# Side-chain substitutions in a minibinder against a fungal cupin domain

The surface covered by the binder lay on a cupin type-2 domain-containing protein from Dikarya. It combined charged residues on the strands with several loop segments, including a C-terminal stretch that exposed proline, valine and phenylalanine. The binder was a helical miniprotein of 94 residues. All structures and binding effects were computed rather than measured, and may be mistaken.

Target sequence: MASATPDKPSVKRTILQSLPIPEFPGWESRLVLFEYPPGVAAPVHNHPVAGTGFVLEGNVASQWEGKEVELYTKGDTFVDWGTTMHLRSENTSQTEWLKFIISYVIKVGQPNVNF

Starting binder sequence: GRLFSADEILELGFEALAPFSLSDPREARALVALFVERVLRGRGFTPEEIERRRFSREEAVEIAREAYRFMAAMGFIPAEAVSEALRRFAEAVR

The predicted pose of the binder on its target:
Amino acid sequence: MASATPDKPSVKRTILQSLPIPEFPGWESRLVLFEYPPGVAAPVHNHPVAGTGFVLEGNVASQWEGKEVELYTKGDTFVDWGTTMHLRSENTSQTEWLKFIISYVIKVGQPNVNF
Amino acid sequence: GRLFSADEILELGFEALAPFSLSDPREARALVALFVERVLRGRGFTPEEIERRRFSREEAVEIAREAYRFMAAMGFIPAEAVSEALRRFAEAVR
């Protein structure tokens, strides 16, 4: 029996920078910070655009549809494969925070999430 | 009783979030639209059915609740905001 509880800690998302691209009006580059409290996982999702990531702190278990589980830690880069389903995005530590940044190019006002 | 379209749920849902700081207000309406659609698609509605379907007040409140919970889970709103946003939404659909 699955339970959704509104008091469960969840992912924190902060857009750190948005940089308009003059050559592509209506598009911008975003730099986004994600912070996962201990044990938190994001729901299954995908993205309209791909991105590049860098782990600032902690450990993430990540799995994309059709790929094996990937494990990243502080100092590692990773790829967000965009429209490929992100099946697992999880802070595997029960005591430490996970922090990473992702950069991507997207239309102004478009959320970088899909299902 | 009063019935609501998916667009009305989206608009009222977006307005109910106004007192809360979102990470990017330019995304806010698009986010509510995406999560409302995600909730409706998860309940088995096709895009065509979503466009034509009308919802009771009780249905609209439950759609908004689930959408806000998903938004919080993905980090788009603070987890603390869900209850109050839903209270504001429920008042707006009265």

Initially, helix 2 of the binder lay against target P111 and F115 and formed salt bridges with target R13 and R30, while helix 4 met target S10, P43 and H45. Each mutant was made from, and compared with, the best design up to that point, termed the reference.

## Helices 2 and 4 against the target's loops

The first mutant changed L to Q at position 22, in a loop, and F to L at position 70, in helix 4. Neither original residue had a steady target contact. Predicted affinity improved, and this mutant became the reference. Q22 hydrogen-bonded to the backbone of target R13, L70 grazed target P43, and binder M74 gained packing against target V113 and F115. The new hydrogen bond or the smaller side chain at 70 may have helped.

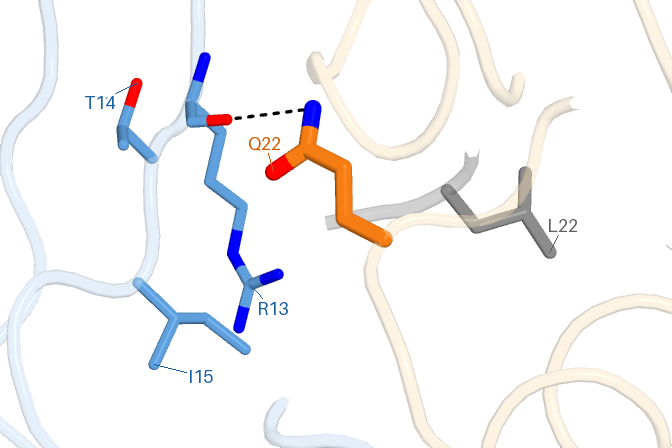
L to Q at position 22 beside target R13, T14 and I15, with the old side chain gray, the new one orange and target residues blue. These views use one predicted model apiece and draw its polar contacts as dashes; the text follows the consensus of the predictions, so the two can differ.

Next, R to Q at position 38 was paired with L to I at position 70. R38, in helix 2, had packed against target F115, and L70 had brushed target P43. If tested, this mutant would be expected to fall far behind the reference. Both contacts persisted and binder G75 gained a backbone hydrogen bond with target V11, so the contacts did not explain the loss.

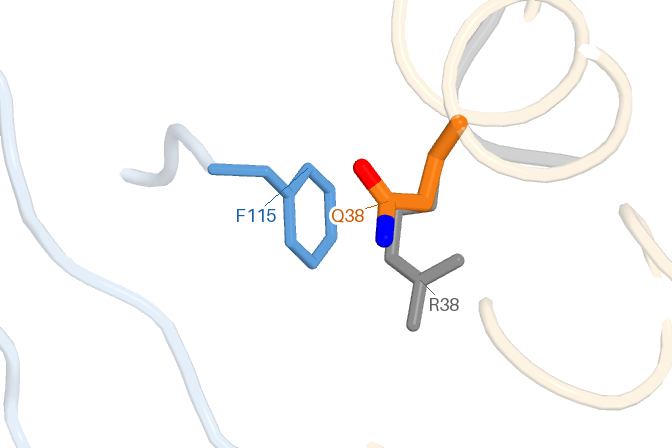
R to Q at position 38, with target F115.

F to Y at position 35 and R to L at position 38 altered two helix 2 residues that rested on target F115. It seemed from the modelling that they left affinity much lower. No reliable bound arrangement emerged. An added hydroxyl may have suited this nonpolar contact poorly, or leucine may have lacked arginine's reach and charge.

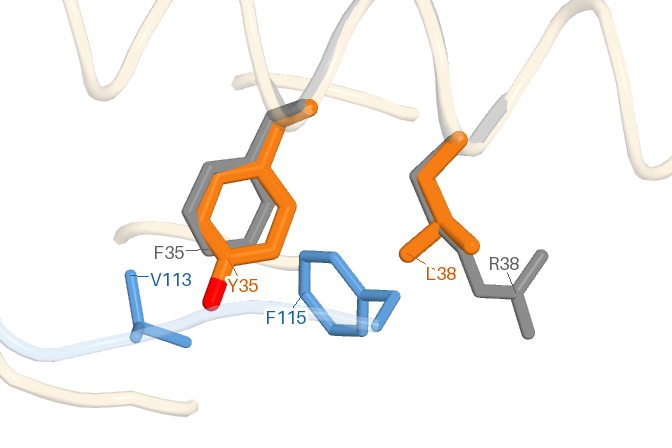
F to Y at position 35 and R to L at position 38, laid onto the reference pose with target V113 and F115.

Another mutant combined L to Y at position 31, where helix 2 packed on target P111, with L to V at position 70, on the edge of target P43. Computationally, it bound very unfavorably compared with the reference. Y31 packed against target P111 and V113 and hydrogen-bonded to target R13 and the backbone of N112, whereas V70 made no steady contact. Valine, being shorter and less suited to helices, may have cost more than tyrosine added.

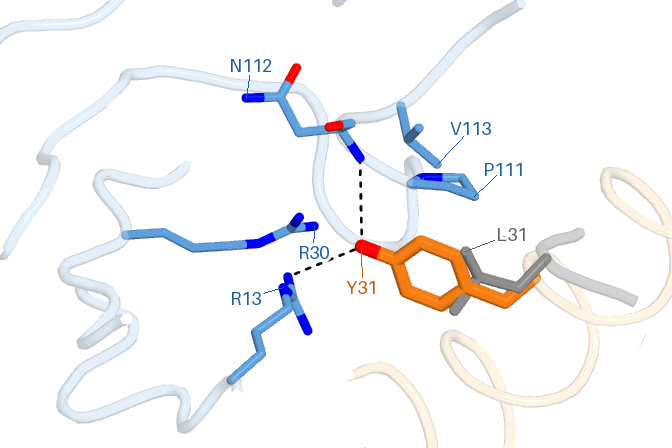
L to Y at position 31, with target R13, R30, P111, N112 and V113.

L to V at position 34 was then joined to M to Q at position 74. L34 had lain on target P111, and M74, in helix 4, had touched target P43, H45, V113 and F115. The mutant was predicted to engage the target far less tightly than the reference, and could not be placed with confidence. A polar amide in methionine's largely nonpolar surroundings was a plausible cause, although valine could have contributed.

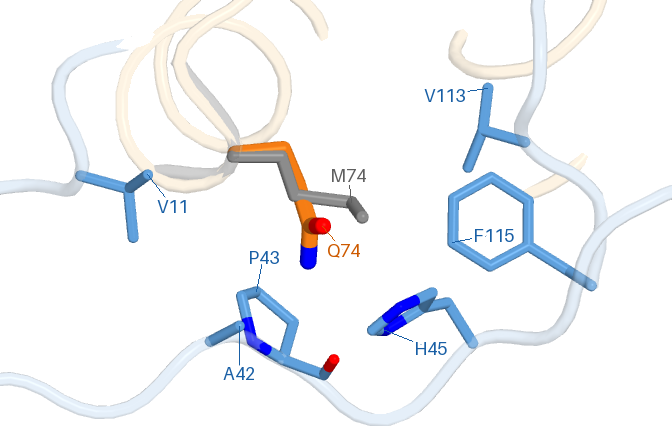
M to Q at position 74, laid onto the reference pose with target P43, H45, V113 and F115.

## The flanks at target S10, I15 and F115

R to E at position 38 accompanied A to E at position 72. R38 had contacted target F115, and the backbone of A72, in helix 4, had hydrogen-bonded to target S10. Predicted affinity was compromised. E38 still met F115, and E72 kept the backbone bond while adding packing and side-chain hydrogen bonding to S10. The loss may have reflected the removal of arginine or the cost of shielding new acidic groups from water.

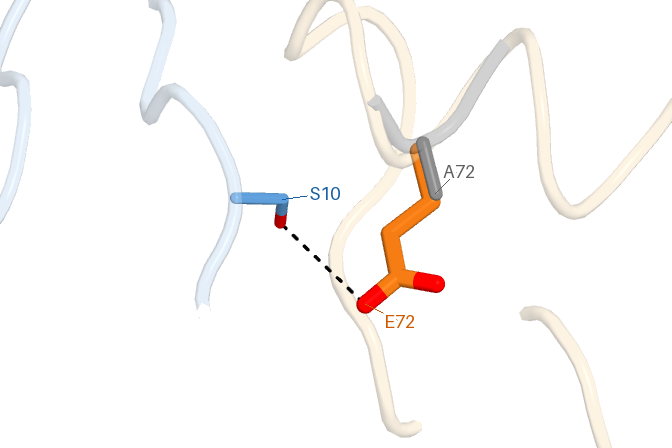
A to E at position 72, with target S10.

S to P at position 23 changed a loop residue that lightly touched target R13 and I15, while R to I at position 38 changed a partner of target F115. In a test, this mutant would be expected to trail the reference by a wide margin. Its position on the target was unresolved. Proline may have constrained the loop, but every mutant lacking R38 had scored below the reference, suggesting a role for arginine, which can stack its charged end on an aromatic ring.

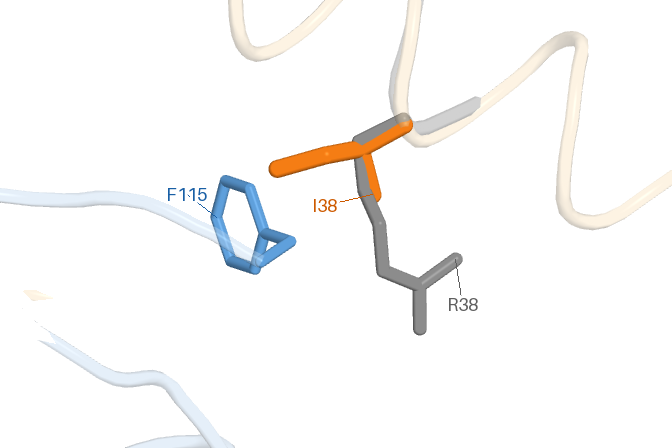
R to I at position 38, laid onto the reference pose with target F115.

## Around target R13, R30 and P111

E to Q at position 27 was combined with F to H at position 35. In the reference, E27 of helix 2 formed a salt bridge with target R30, made a backbone hydrogen bond with target G109 and packed along target G109 to P111; F35 rested on target F115. Predicted affinity came out much lower. Q27 still touched G109 and P111 but lost the salt bridge and backbone bond, while H35 stayed on F115. Binder Q22 also lost its hydrogen bond, although binder G75 gained one with the backbone of target R13. Neutralizing the acid probably mattered, but the more polar ring at 35 may have too.

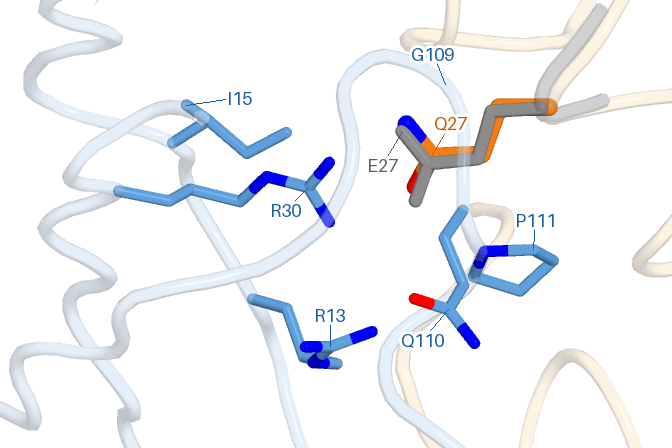
E to Q at position 27, with target R13, R30, G109, Q110 and P111.

F to I at position 35 and F to D at position 76 removed a ring from target F115 and another, on the loop after helix 4, from target R13 and V113. In the computation, this mutant bound far less favorably than the reference. I35 retained contact with F115, and D76 formed a salt bridge with R13 but no longer reached V113. The hydrogen bond to R13 shifted from binder Q22 to S23. The new ion pair apparently could not compensate for the lost aromatic packing.

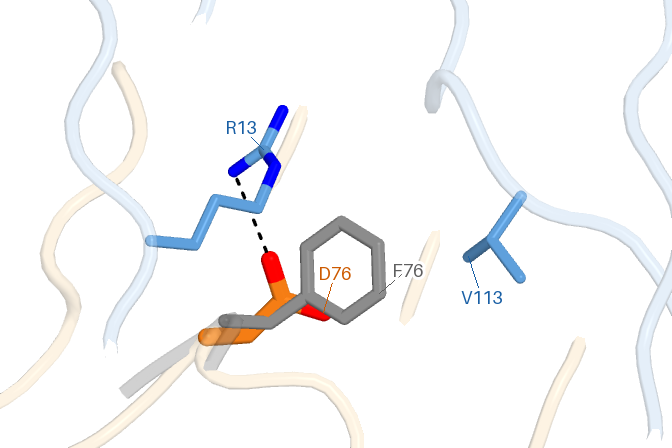
F to D at position 76, with target R13 and V113.

E to K at position 27 replaced the salt-bridge partner of target R30, and L to I at position 34 replaced a residue lying on target P111. The modelled mutant engaged the target much less tightly than the reference. No dependable complex was obtained. Repulsion between lysine and the target's arginines was a likely reason, though isoleucine's share was unknown.

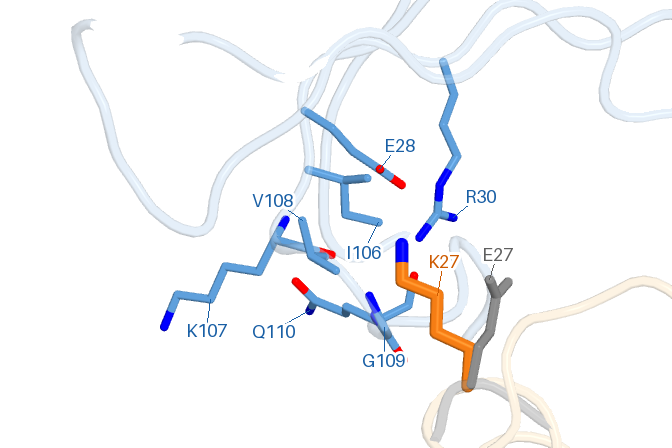
E to K at position 27, laid onto the reference pose with target E28, R30 and G109.

L to Y at position 31 recurred, now with F to Y at position 76. The old residues had packed on target P111 and on target R13 and V113, respectively. Predicted affinity was essentially unaltered, and the reference was retained. Both tyrosines preserved those contacts. Binder F35 reached target V113 and binder L70 reached target F115, while binder M74 lost both. Keeping a ring at 76 seemed sufficient, and the tolerance of Y31 here pointed toward V70 as the liability in the earlier pairing.

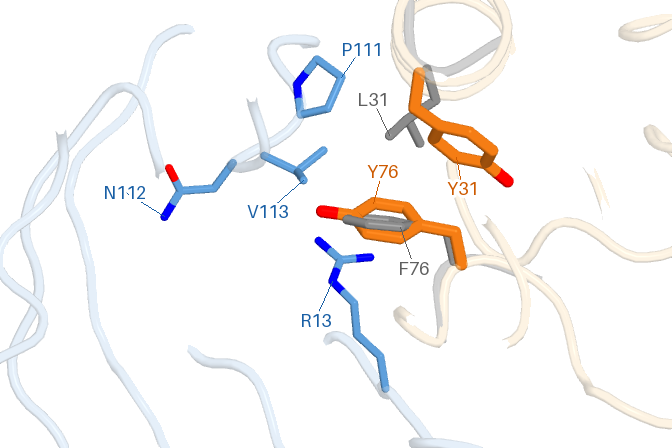
F to Y at position 76 and L to Y at position 31, with target R13, P111, N112 and V113.

L to A at position 31 and L to P at position 34 replaced two leucines that lay on target P111. If tested, this mutant would be expected to come out ahead, and it became the new reference. A31 still packed on P111, and P34 skimmed target V113, N114 and F115. Binder F35 gained contact with V113 and binder L70 with F115, while binder Q22 lost its hydrogen bond and M74 left V113. Proline usually disturbs a helix, but less bulk or a local bend may have seated helix 2 better. The two effects were not separated.

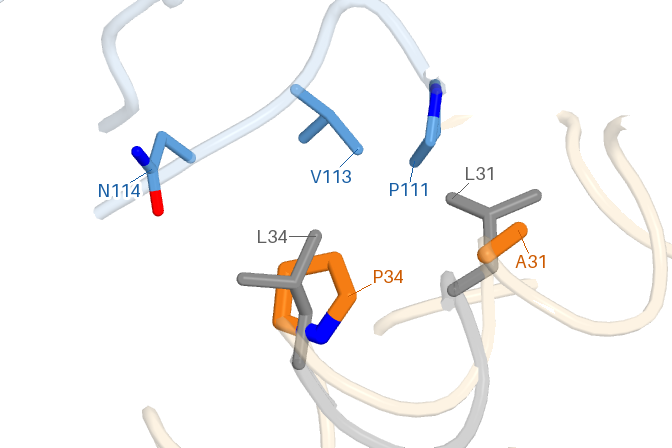
L to P at position 34 and L to A at position 31, with target P111, V113 and N114.

## Helix 5 and the patch at target P43

E to F at position 80 and A to Y at position 81 altered helix 5 residues that only grazed target D7. The predictions suggested that they left affinity far lower. No binding mode was well supported. The slight original contacts explained little, although two large rings may have crowded this edge or disturbed the binder's fold.

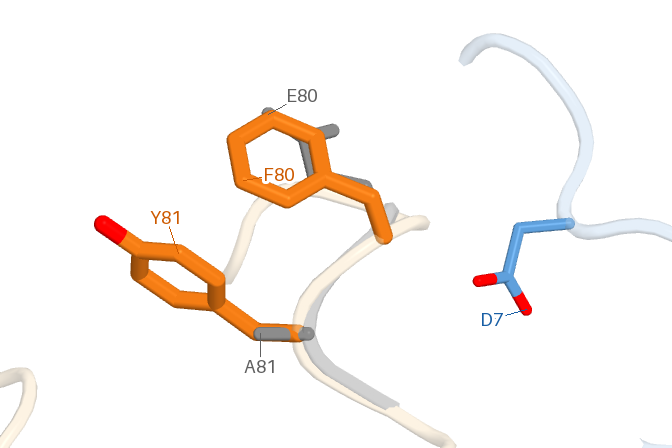
E to F at position 80 and A to Y at position 81, laid onto the reference pose with target D7.

F to Y at position 45, a loop site without steady target contact, was paired with L to E at position 70, which by then packed on target P43 and F115. Computationally, the mutant bound unfavorably compared with the reference. Neither new residue held a target contact. The likelier cause was the loss of leucine from a nonpolar patch ill suited to a carboxylate.

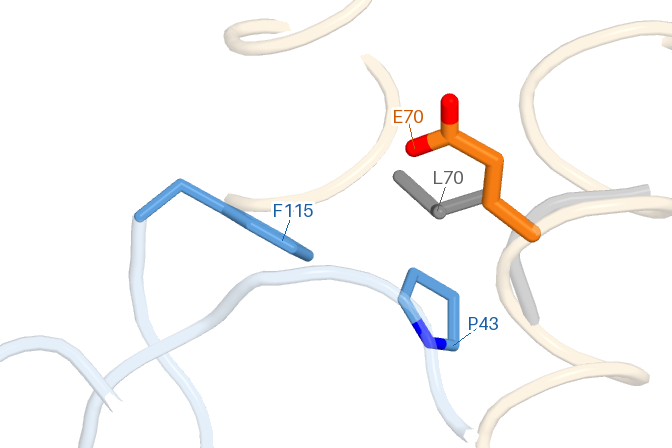
L to E at position 70, with target P43 and F115.

A to S at position 73 and M to S at position 74 changed helix 4 residues that packed on target P43, with M74 also touching target H45. The mutant was predicted to engage the target much less tightly than the reference, and its placement was uncertain. Small polar serines probably left this patch poorly covered, consistent with the earlier mutant carrying Q74.

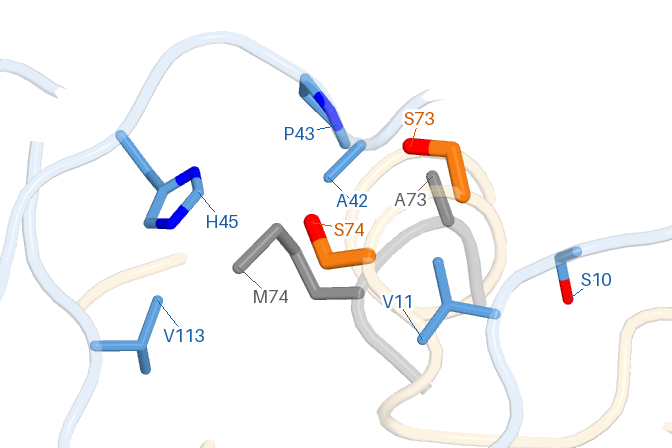
A to S at position 73 and M to S at position 74, laid onto the reference pose with target A42, P43 and H45.

## Helix 2 and the target's terminal segments

E to Y at position 27 came with G to L at position 75. E27 now bridged target R13 and R30 and packed on target P111, while the loop residue G75 lay lightly against target V11 and R13. Predicted affinity was severely compromised. No convincing complex was found. Like glutamine and lysine, tyrosine lacked the charge to pair with the arginines, and leucine may also have strained a loop that relied on glycine.

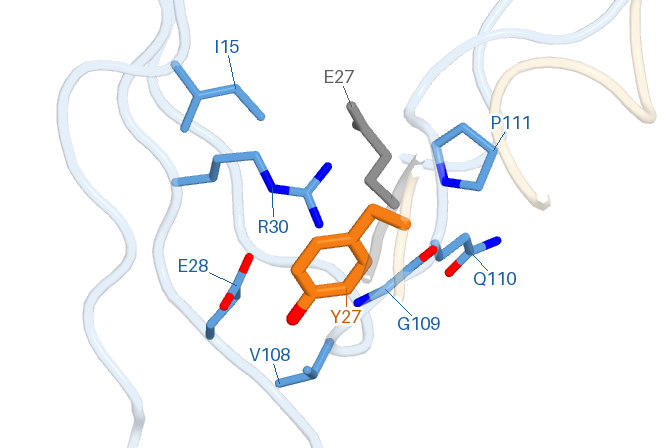
E to Y at position 27, laid onto the reference pose with target E28, R30, G109 and P111.

F to H at position 35 was then paired with A to Q at position 72. F35 had packed on target V113 and F115, and A72 had made a backbone hydrogen bond to target S10. This mutant would be expected to test well behind the reference. H35 kept only F115, although binder M74 regained V113 and F115. Q72 added hydrogen bonds to S10 and the backbone of target K8. As with E72, extra polar contacts brought no net benefit, and the recurring losses whenever F35 was replaced suggested that its nonpolar ring mattered.

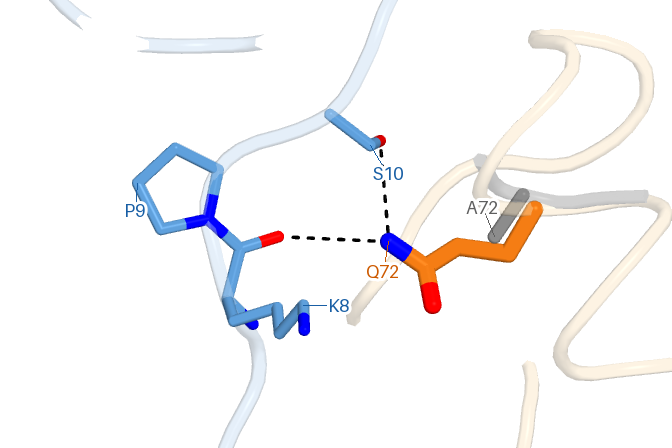
A to Q at position 72, with target K8, P9 and S10.

L to R at position 3, a loop site with no steady target contact, was combined with R to L at position 26. R26, in helix 2, had formed a salt bridge with target E28 and packed on target V108. The substitutions appeared to leave predicted affinity higher, and the mutant became the reference. R3 made no steady contact either, and L26 only brushed target V108 and G109. The salt bridge was thus dispensable, but the contacts did not account for the gain.

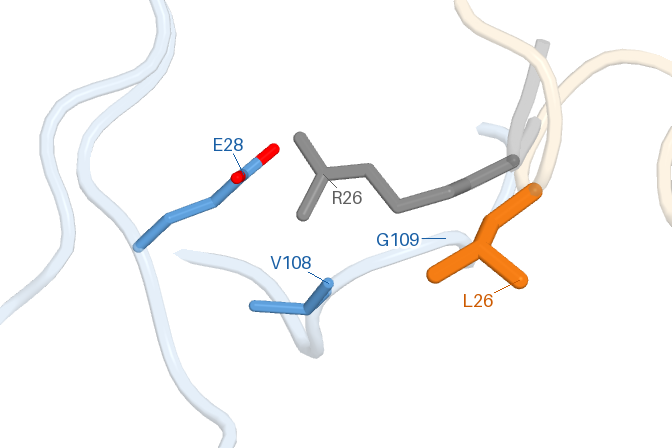
R to L at position 26, with target E28, V108 and G109.

## The interface as a whole

This last reference was the best design overall, carrying R3, Q22, L26, A31, P34 and L70. Its interface was modelled with confidence, and its predicted binding was far better than that of the starting design.

Final binder sequence: GRRFSADEILELGFEALAPFSQSDPLEARAAVAPFVERVLRGRGFTPEEIERRRFSREEAVEIAREAYRLMAAMGFIPAEAVSEALRRFAEAVR

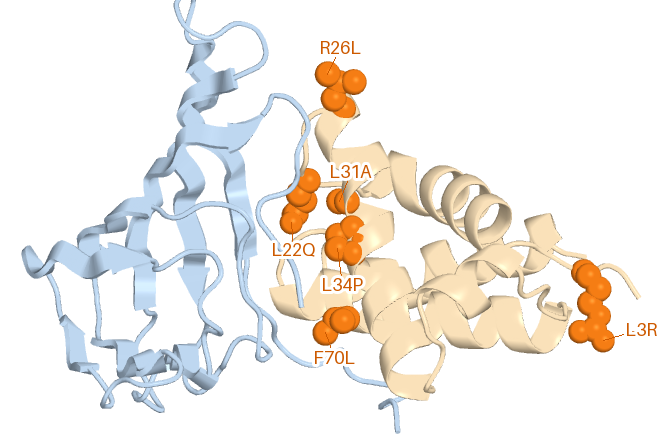
The final complex, with the target pale blue, the binder pale orange and side chains differing from the start as orange spheres.

Because substitutions came in pairs, preferences at single positions remained inferences. The predictions favored an acid at binder position 27 facing target R13 and R30, and small residues at 30 and 31 over target P111, with A31 accompanied by P34. They favored F35 and R38 against target F115, nonpolar L70, A73 and M74 around target P43, and an aromatic ring, F or Y, at 76 against target R13 and V113. Alanine sufficed at 72, where the backbone bonded to target S10. Binder D24 remained near the like charge of target E28, an untested feature.

The predictions disfavored removing the charge at 27, replacing F35 or R38, placing polar residues at 70, 73, 74 or an acid at 76, and adding large rings at 80 and 81. Mutants with β-branched residues at 34 or 70 also fared poorly. Overall, they favored close nonpolar packing beside one well-placed acid, and extra hydrogen bonds or salt bridges did not make up for losing either.